A binder for this site on a metal dependent phosphohydrolase from Frankiaceae has to cover a mostly helical surface where small apolar side chains, alanines and valines, lie among charged ones. The chemical problem is to bury the first kind without stranding the second away from water. All structures and binding effects described here are computed, not measured.

Target: MRPEPGIAATESFAAEMHAGQLDKAGEEYIGHPLRVCATVGRTAAAAGVDPVHAQLAALLHDVVEDTPVTLANLAERGYSPQVVATVDALTKRPEEPVRDYLARVAADPAAVVVKHADMADNSDPVRLGRLPAEEADRLTRRYVARRAMLDELVVERAATPPGRHGSG

Starting nanobody (VHH): EVQLVESGGGLVQAGGSLRLFCAASGFDFSIFAMAWLRQAPGKRREWVALISADGITSYADSVKDRFTISRDNAKNTVSLQMNSLKPEDTAIYFCARVWTIKDVLWGQGTQVTVSS

Computed backbone of the complex, before any changes:
């Protein structure tokens, strides 16, 4: 039986899987999940989320979307069902409307914590400053709108009278 | 401990105005979205206004252009200016910190009654 990989092992795995990938500014892509991981390590407890769970999900959040790795591969490596489910929630599906995707995120508290950090990193003014001004402005508006949509989806779920189905 | 305390409710005539306040403590206010929700007798709780950590506001259609949400991160307060009040706005109004569905914190609420 294999114990769940820790944060250091997951950093190494994510770095390997993203090797050779670049972000929109031409920097190595692995920098993004590393920064998101650092952020959720600071913010998860305040949101009632286990920091290790959020950090593992943050490191893995684009591995299924952007590499040949599957959710089944993550389970085989020893990641818990909870971590795998959070990565699934964070993985946008082909042709999925943005609101449907963010509704899946809103349903998983760890996914919400990671997604906020993800959007904050993608809209960081310093990193956007490396892009052409028109593209940076477009991305800023996109992420402002997506953050607002996620917050609306969370509050809508919290307001629904039968707040729980099944045990958590 | 995390607390939200609402105030400013009361009785007002239709067409009148009220301003609700919510004082927050026990957490880093500046990183959370804040919302106002309301619950009228016999109805489910509904959100009416939301303000993101970035200051972006959104409103339910029923209150758009009449209600204004604002926040003061220096004072850890969120407020709701309610203008052109209608009897249909009668409800208990709740301040909420929005993060995850497991961590939505509610205040005790403040009653707003709008008479004809």
């Amino acid at each position: 039986m294999r114990p769940e990989p820790g944060i250091a092992a997951t950093e190494s795995f994510a770095a390997e899987m993203h090797a050779g990938q670049l972000d929109k500014a031409g920097e190595e892509y692995i920098g993004h999940p590393l920064r998101v991981c650092a952020t959720v390590g600071r913010t998860a407890a305040a949101a009632g989320v286990d920091p290790v769970h959020a950090q593992l999900a943050a490191l893995l959040h684009d591995v299924v979307e952007d590499t040949p790795v599957t959710l089944a591969n993550l389970a085989e490596r020893g990641y818990s069902p909870q971590v795998v489910a959070t990565v699934d929630a964070l993985t946008k599906r082909p042709e999925e409307p943005v609101r449907d995707y963010l509704a899946r995120v809103a349903a998983d508290p760890a996914a919400v914590v990671v997604k906020h950090a993800d959007m904050a990193d993608n809209s960081d003014p310093v990193r956007l400053g490396r892009l052409p001004a028109e593209e940076a402005d477009r991305l800023t508006r996109r992420y402002v709108a997506r953050r607002a949509m996620l917050d609306e989806l969370v509050v809508e779920r919290a307001a629904t009278p039968p707040g729980r189905h099944g045990s958590g | 401990e995390v607390q939200l305390v609402e105030s400013g409710g009361g009785l007002v005539q239709a067409g009148g105005s009220l301003r609700l306040f919510c004082a927050a403590s026990g957490f880093d206010f500046s990183i959370f979205a804040m919302a106002w929700l309301r619950q009228a007798p016999g109805k489910r709780r509904e959100w009416v206004a939301l303000i993101s950590a970035d200051g972006i506001t959104s409103y339910a259609d029923s209150v758009k252009d009449r209600f204004t949400i604002s926040r003061d991160n220096a004072k850890n307060t969120v407020s709701l200016q309610m203008n052109s009040l209608k009897p249909e706005d009668t409800a208990i109004y709740f301040c909420a910190r929005v993060w995850t569905i497991k961590d939505v914190l509610w205040g005790q609420g403040t009653q707003v009654t709008v008479s004809s």

Numbering is sequential along each chain and follows no antibody scheme. Each mutant is made from the best design so far, the template, and compared with it.

Grafting Trp99Phe onto the template's CDR3 leaves its predicted grip on the target about the same. The tryptophan lies against target Ala47 and Val113, while phenylalanine keeps Ala47 and trades Val113 for His116. A smaller aromatic ring seems sufficient, but the change is not kept.

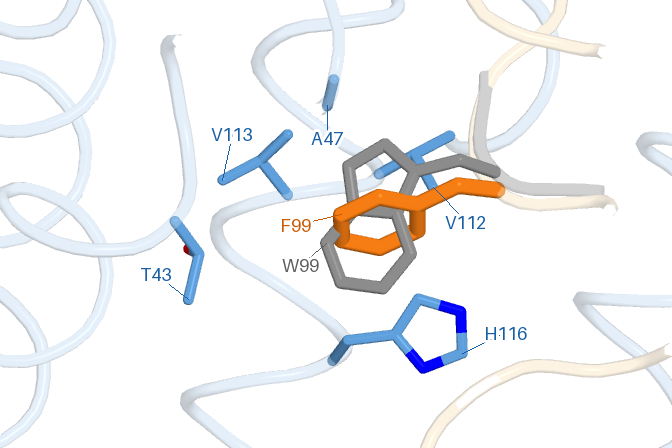
Trp99Phe near target Ala47, Val113 and His116, with the old side chain gray, the new one orange and target residues blue. These views use one predicted model apiece and draw its polar contacts as dashes; only those that persist from model to model count as bonds in the text.

Lys102Ala, in CDR3, appears to have no effect on computed binding. Lysine rests on target Pro109, which alanine only grazes, and binder Leu50 picks up target Glu152. The long, charged side chain seems to contribute little. The template is unchanged.

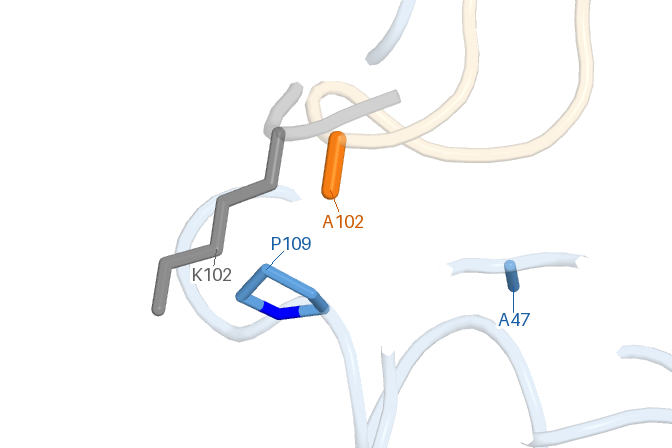
Lys102Ala beside target Ala47 and Pro109.

The effect of Leu50Lys on predicted binding is a large reduction. This CDR2 leucine packs against target Asp151 and Val155, and the mutant cannot be placed reliably. Despite the acids nearby, burying a charge against the valine is probably costly, and leucine stays.

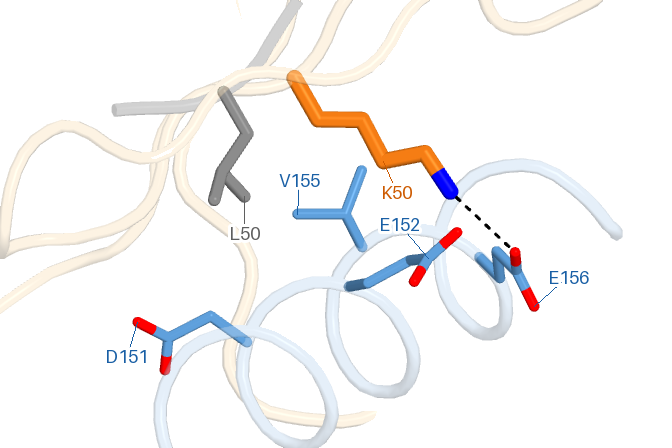
Leu50Lys with target Asp151, Glu152 and Val155.

When you put Thr100Ile into CDR3, predicted affinity falls sharply. Threonine hydrogen-bonds to the backbone of target Ala47 and sits against Pro109 and Val112. Isoleucine is larger and lacks the hydroxyl, either of which could explain why the mutant finds no convincing binding mode. Threonine is retained.

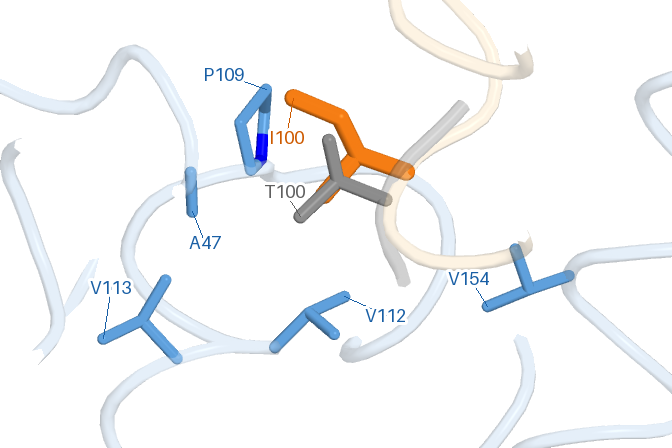
Thr100Ile among target Ala47, Pro109 and Val112.

Grafting Asp54Phe and Ser58Gly onto CDR2 loosens the modelled grip. Binder Asp54 forms a salt bridge with target Arg147, whereas binder Ser58 hardly reaches target Glu152. The mutant's placement is uncertain. Removing the charge is a plausible cause, but glycine may also loosen the loop, and both changes are dropped.

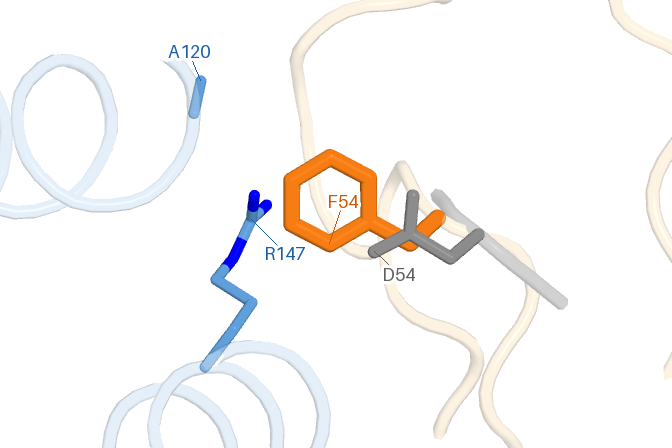
Asp54Phe with target Ala120 and Arg147.

Val98Asn appears to impair predicted binding severely. This CDR3 valine contacts target Asp151, Val154 and Val155, and with asparagine no dependable complex emerges. An amide probably finds too little on the target's valines to replace the water it gives up. Valine stays.

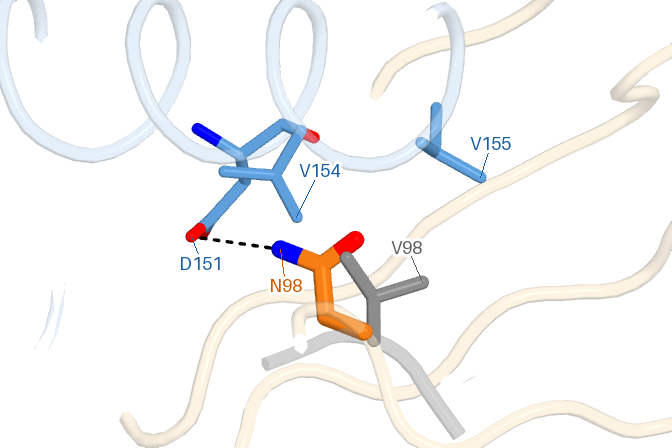
Val98Asn facing target Asp151, Val154 and Val155.

The joint effect of Phe32Tyr and Asp103Ser on computed binding is a large improvement, and this mutant becomes the template. Binder position 32, in CDR1, has no stable target contact with either ring, and position 103, in CDR3, touches target Ala47 before and after. Elsewhere, binder Trp47 gains target Glu156 and binder Leu50 gains target Glu152. Taking a carboxylate off an apolar patch may help, but the credit cannot be assigned to either change.

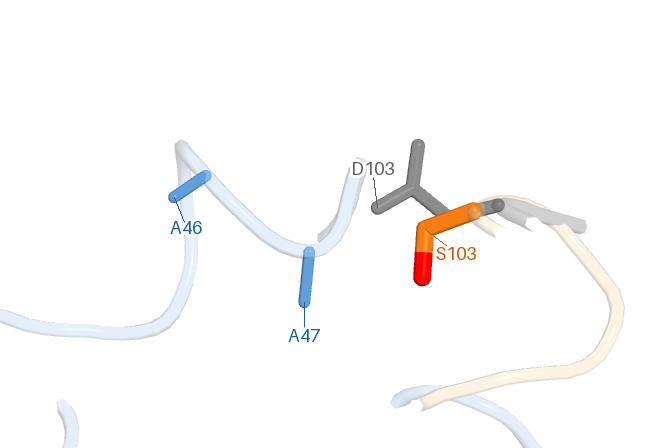
Asp103Ser beside target Ala46 and Ala47.

When you put Ile56Thr and Thr100Ser into the binder, predicted affinity falls steeply. In CDR2, position 56 keeps target Val144 but loses Ala148. Binder Ser100 still meets target Pro109 and Val112 but lacks the hydrogen bond to the Ala47 backbone, perhaps because threonine's methyl helped orient the hydroxyl. Binder Ser52, Asp54 and Ser103 also lose packing, and new hydrogen bonds from binder Tyr32 and Ser58 do not compensate. The pair is discarded.

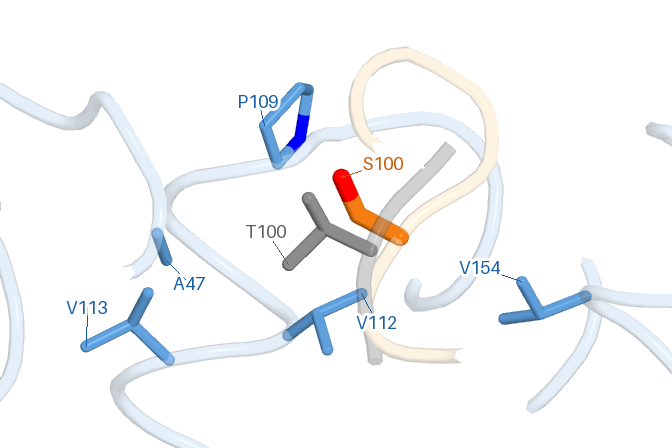
Thr100Ser among target Ala47, Pro109 and Val112.

Grafting Ser52Thr onto CDR2 improves the predicted grip, and the change is carried forward. Both side chains lie on target Ala148, where an extra methyl may fit more snugly. Hydrogen bonds appear from binder Tyr32, Trp47 and Ser58 to the target's Ala46 backbone, Glu156 and Glu152, respectively, while binder Leu50, Asp54 and Ile56 give up some packing. The gain may therefore reflect a wider resettling of the interface.

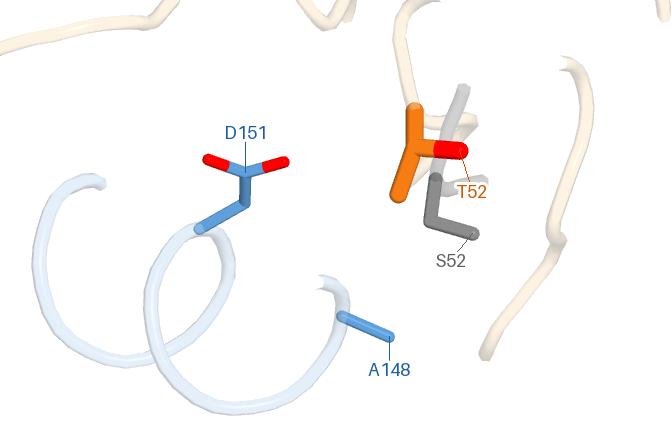
Ser52Thr with target Ala148 and Asp151.

Lys102Ala, made on this newer template, appears to leave computed binding unaffected. Lysine and alanine both contact target Gly48 and Pro109, which suggests that the far end of the side chain is dispensable. The template keeps its lysine.

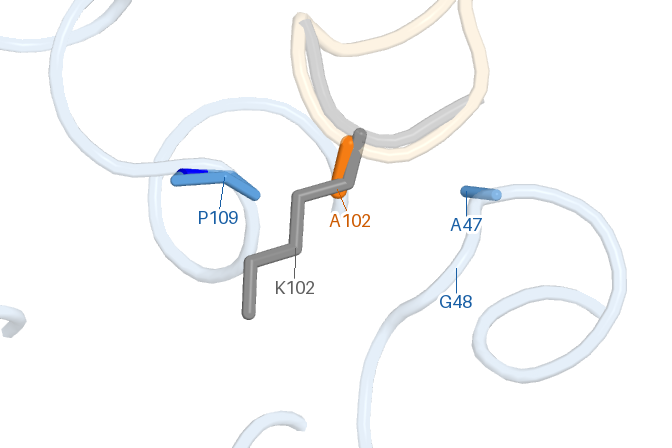
Lys102Ala beside target Ala47, Gly48 and Pro109.

The effect of Ile56Thr alone on predicted binding is a reduction, so it is not adopted. Threonine touches target Val144 as isoleucine does, and the differences lie farther away. Binder Tyr32 and Ser103 lose their hydrogen bonds to the backbone of target Ala46 and Ala47, and binder Ile101 leaves target Ala158, although binder Leu50 regains target Glu152. The cost may be indirect.

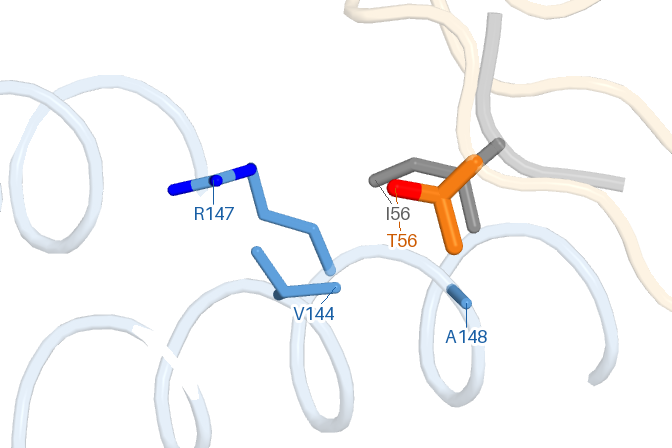
Ile56Thr near target Val144, Arg147 and Ala148.

When you put Ile101Leu into CDR3, predicted affinity rises, and the mutant becomes the template. Both isomers contact target Arg157 and Ala158, but leucine reaches Ala107 in place of Pro109. With size and hydrophobicity nearly equal, the position of the branch probably makes the difference.

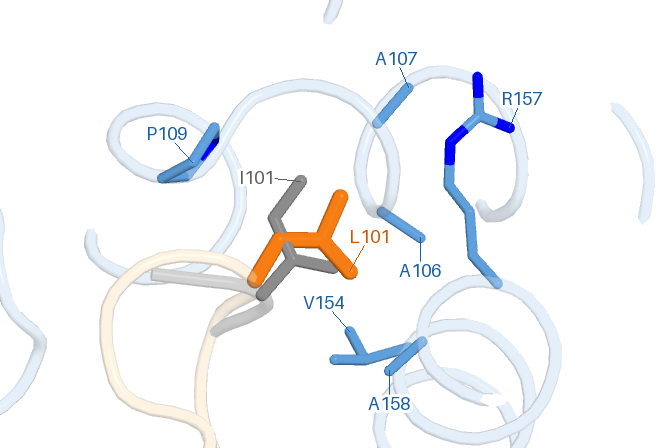
Ile101Leu among target Ala107, Pro109, Arg157 and Ala158.

Grafting Ile56Thr onto the template that now carries Leu101 leaves its modelled grip about the same. Contact with target Val144 persists, and this time nothing is lost elsewhere. That fits the idea that the earlier penalty comes from distant contacts more than from threonine itself. Isoleucine stays.

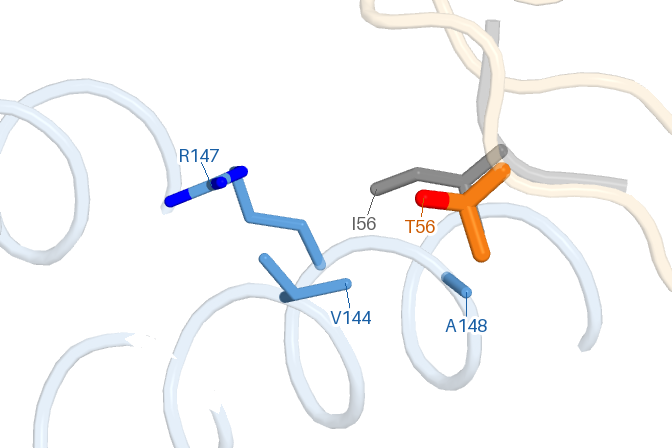
Ile56Thr with target Val144, Arg147 and Ala148.

Val98Ile appears to make no real difference to computed binding and is not kept. Either side chain covers target Val154 and Val155, so there seems to be room for another apolar carbon. CDR2 gains some packing, while binder Leu101 leaves target Ala107 and binder Tyr32 and Trp47 lose their hydrogen bonds. Those bonds appear to be replaceable.

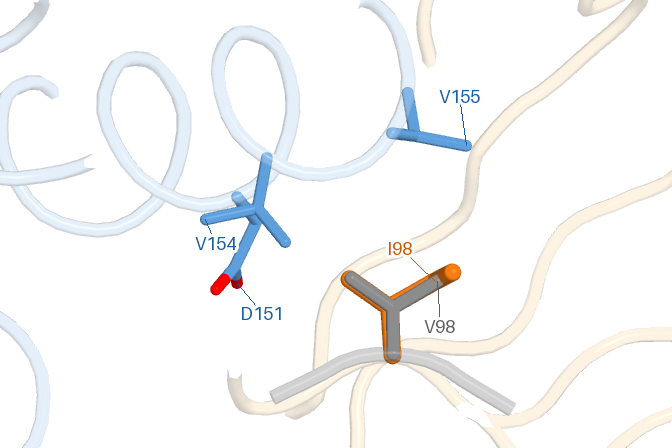
Val98Ile facing target Asp151, Val154 and Val155.

The effect of Ile56Leu with Ser103Ala on predicted binding is a large reduction, and neither is adopted. Leucine keeps target Val144 and adds Ala148. Alanine still touches target Ala47 but lacks serine's hydrogen bond to its backbone. The bonds from binder Tyr32 and Trp47 go too, but Val98Ile tolerates that loss. Suspicion thus falls on the missing hydroxyl, although this pair does not isolate it.

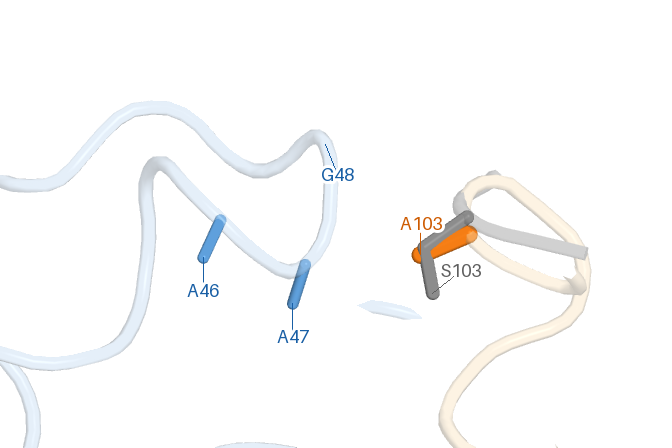
Ser103Ala beside target Ala46, Ala47 and Gly48.

When you put Ile31Met and Leu50Tyr into the binder, expected affinity drops far below the template's. Ile31, in CDR1, only brushes target Ala46, whereas binder Leu50 lies on target Asp151 and Val155. The mutant has no trustworthy placement. Tyrosine may be too bulky against this helix, though a cost from methionine cannot be excluded. Both are set aside.

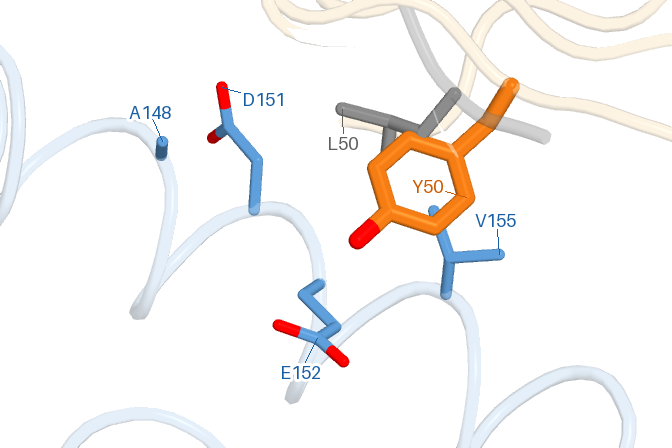
Leu50Tyr with target Asp151, Glu152 and Val155.

Grafting Val98Tyr and Thr100Asn onto CDR3 greatly loosens the predicted grip, and the template stands. The changes replace both the valine on target Val154 and Val155 and the threonine bonded to the backbone of target Ala47. With no reliable model of the complex, crowding by the ring and loss of the hydroxyl both remain possible causes.

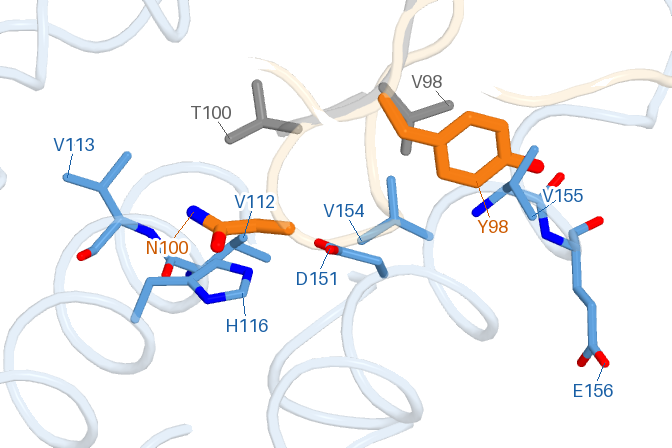
Val98Tyr and Thr100Asn, laid onto the earlier design's pose, near target Val112, Val113, Val154 and Val155.

Ser103Thr appears to impair computed binding severely and is not kept. Threonine stays against target Ala47, but the hydrogen bond to that backbone disappears. Since the hydroxyl is still present, the added methyl probably prevents it from taking the required orientation.

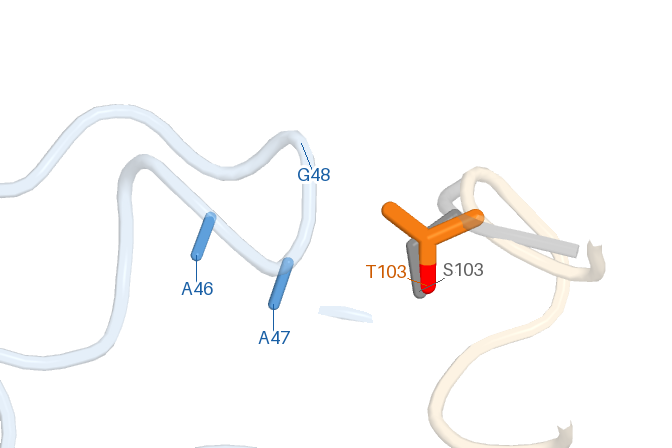
Ser103Thr beside target Ala46, Ala47 and Gly48.

The best design overall carries Phe32Tyr, Ser52Thr, Ile101Leu and Asp103Ser. It is predicted to bind far better than the starting nanobody, and its interface is modelled with confidence.

Final design: EVQLVESGGGLVQAGGSLRLFCAASGFDFSIYAMAWLRQAPGKRREWVALITADGITSYADSVKDRFTISRDNAKNTVSLQMNSLKPEDTAIYFCARVWTLKSVLWGQGTQVTVSS

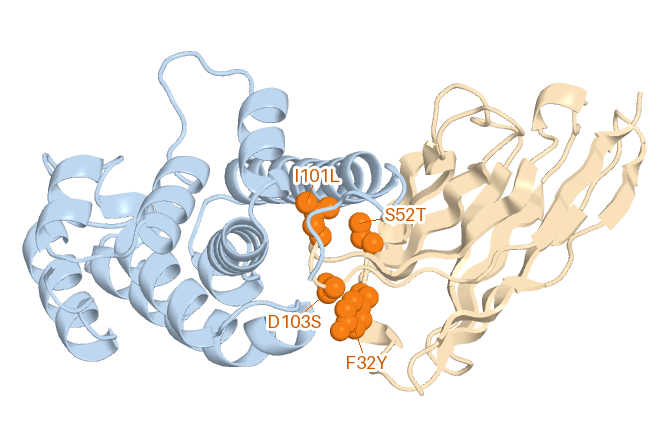
The whole final complex, with the target pale blue, the binder pale orange and the side chains that differ from the start as orange spheres.

Against this target, the predictions favor small, precisely placed hydroxyls facing the backbone of target Ala47: threonine at binder position 100 and serine at 103. Every mutant that replaces either fares much worse, even when the replacement is the other hydroxyl residue. They also favor medium aliphatic side chains along the helix bearing target Val154, Val155 and Ala158, namely leucine at binder positions 50 and 101 and valine or isoleucine at 98. The binder's framework residues Leu37, Trp47 and Trp106 cover the same helix, though they are not varied here.

In CDR2, the favored design has Thr52 on target Ala148, Ile56 on target Val144 and Asp54 paired with target Arg147. Binder position 99 accepts tryptophan or phenylalanine, and 102 accepts lysine or alanine. The predictions argue against lysine at binder position 50, asparagine at 98 and extra bulk at 100 or 103, and, on the weaker evidence of paired changes, against tyrosine at 50 or 98.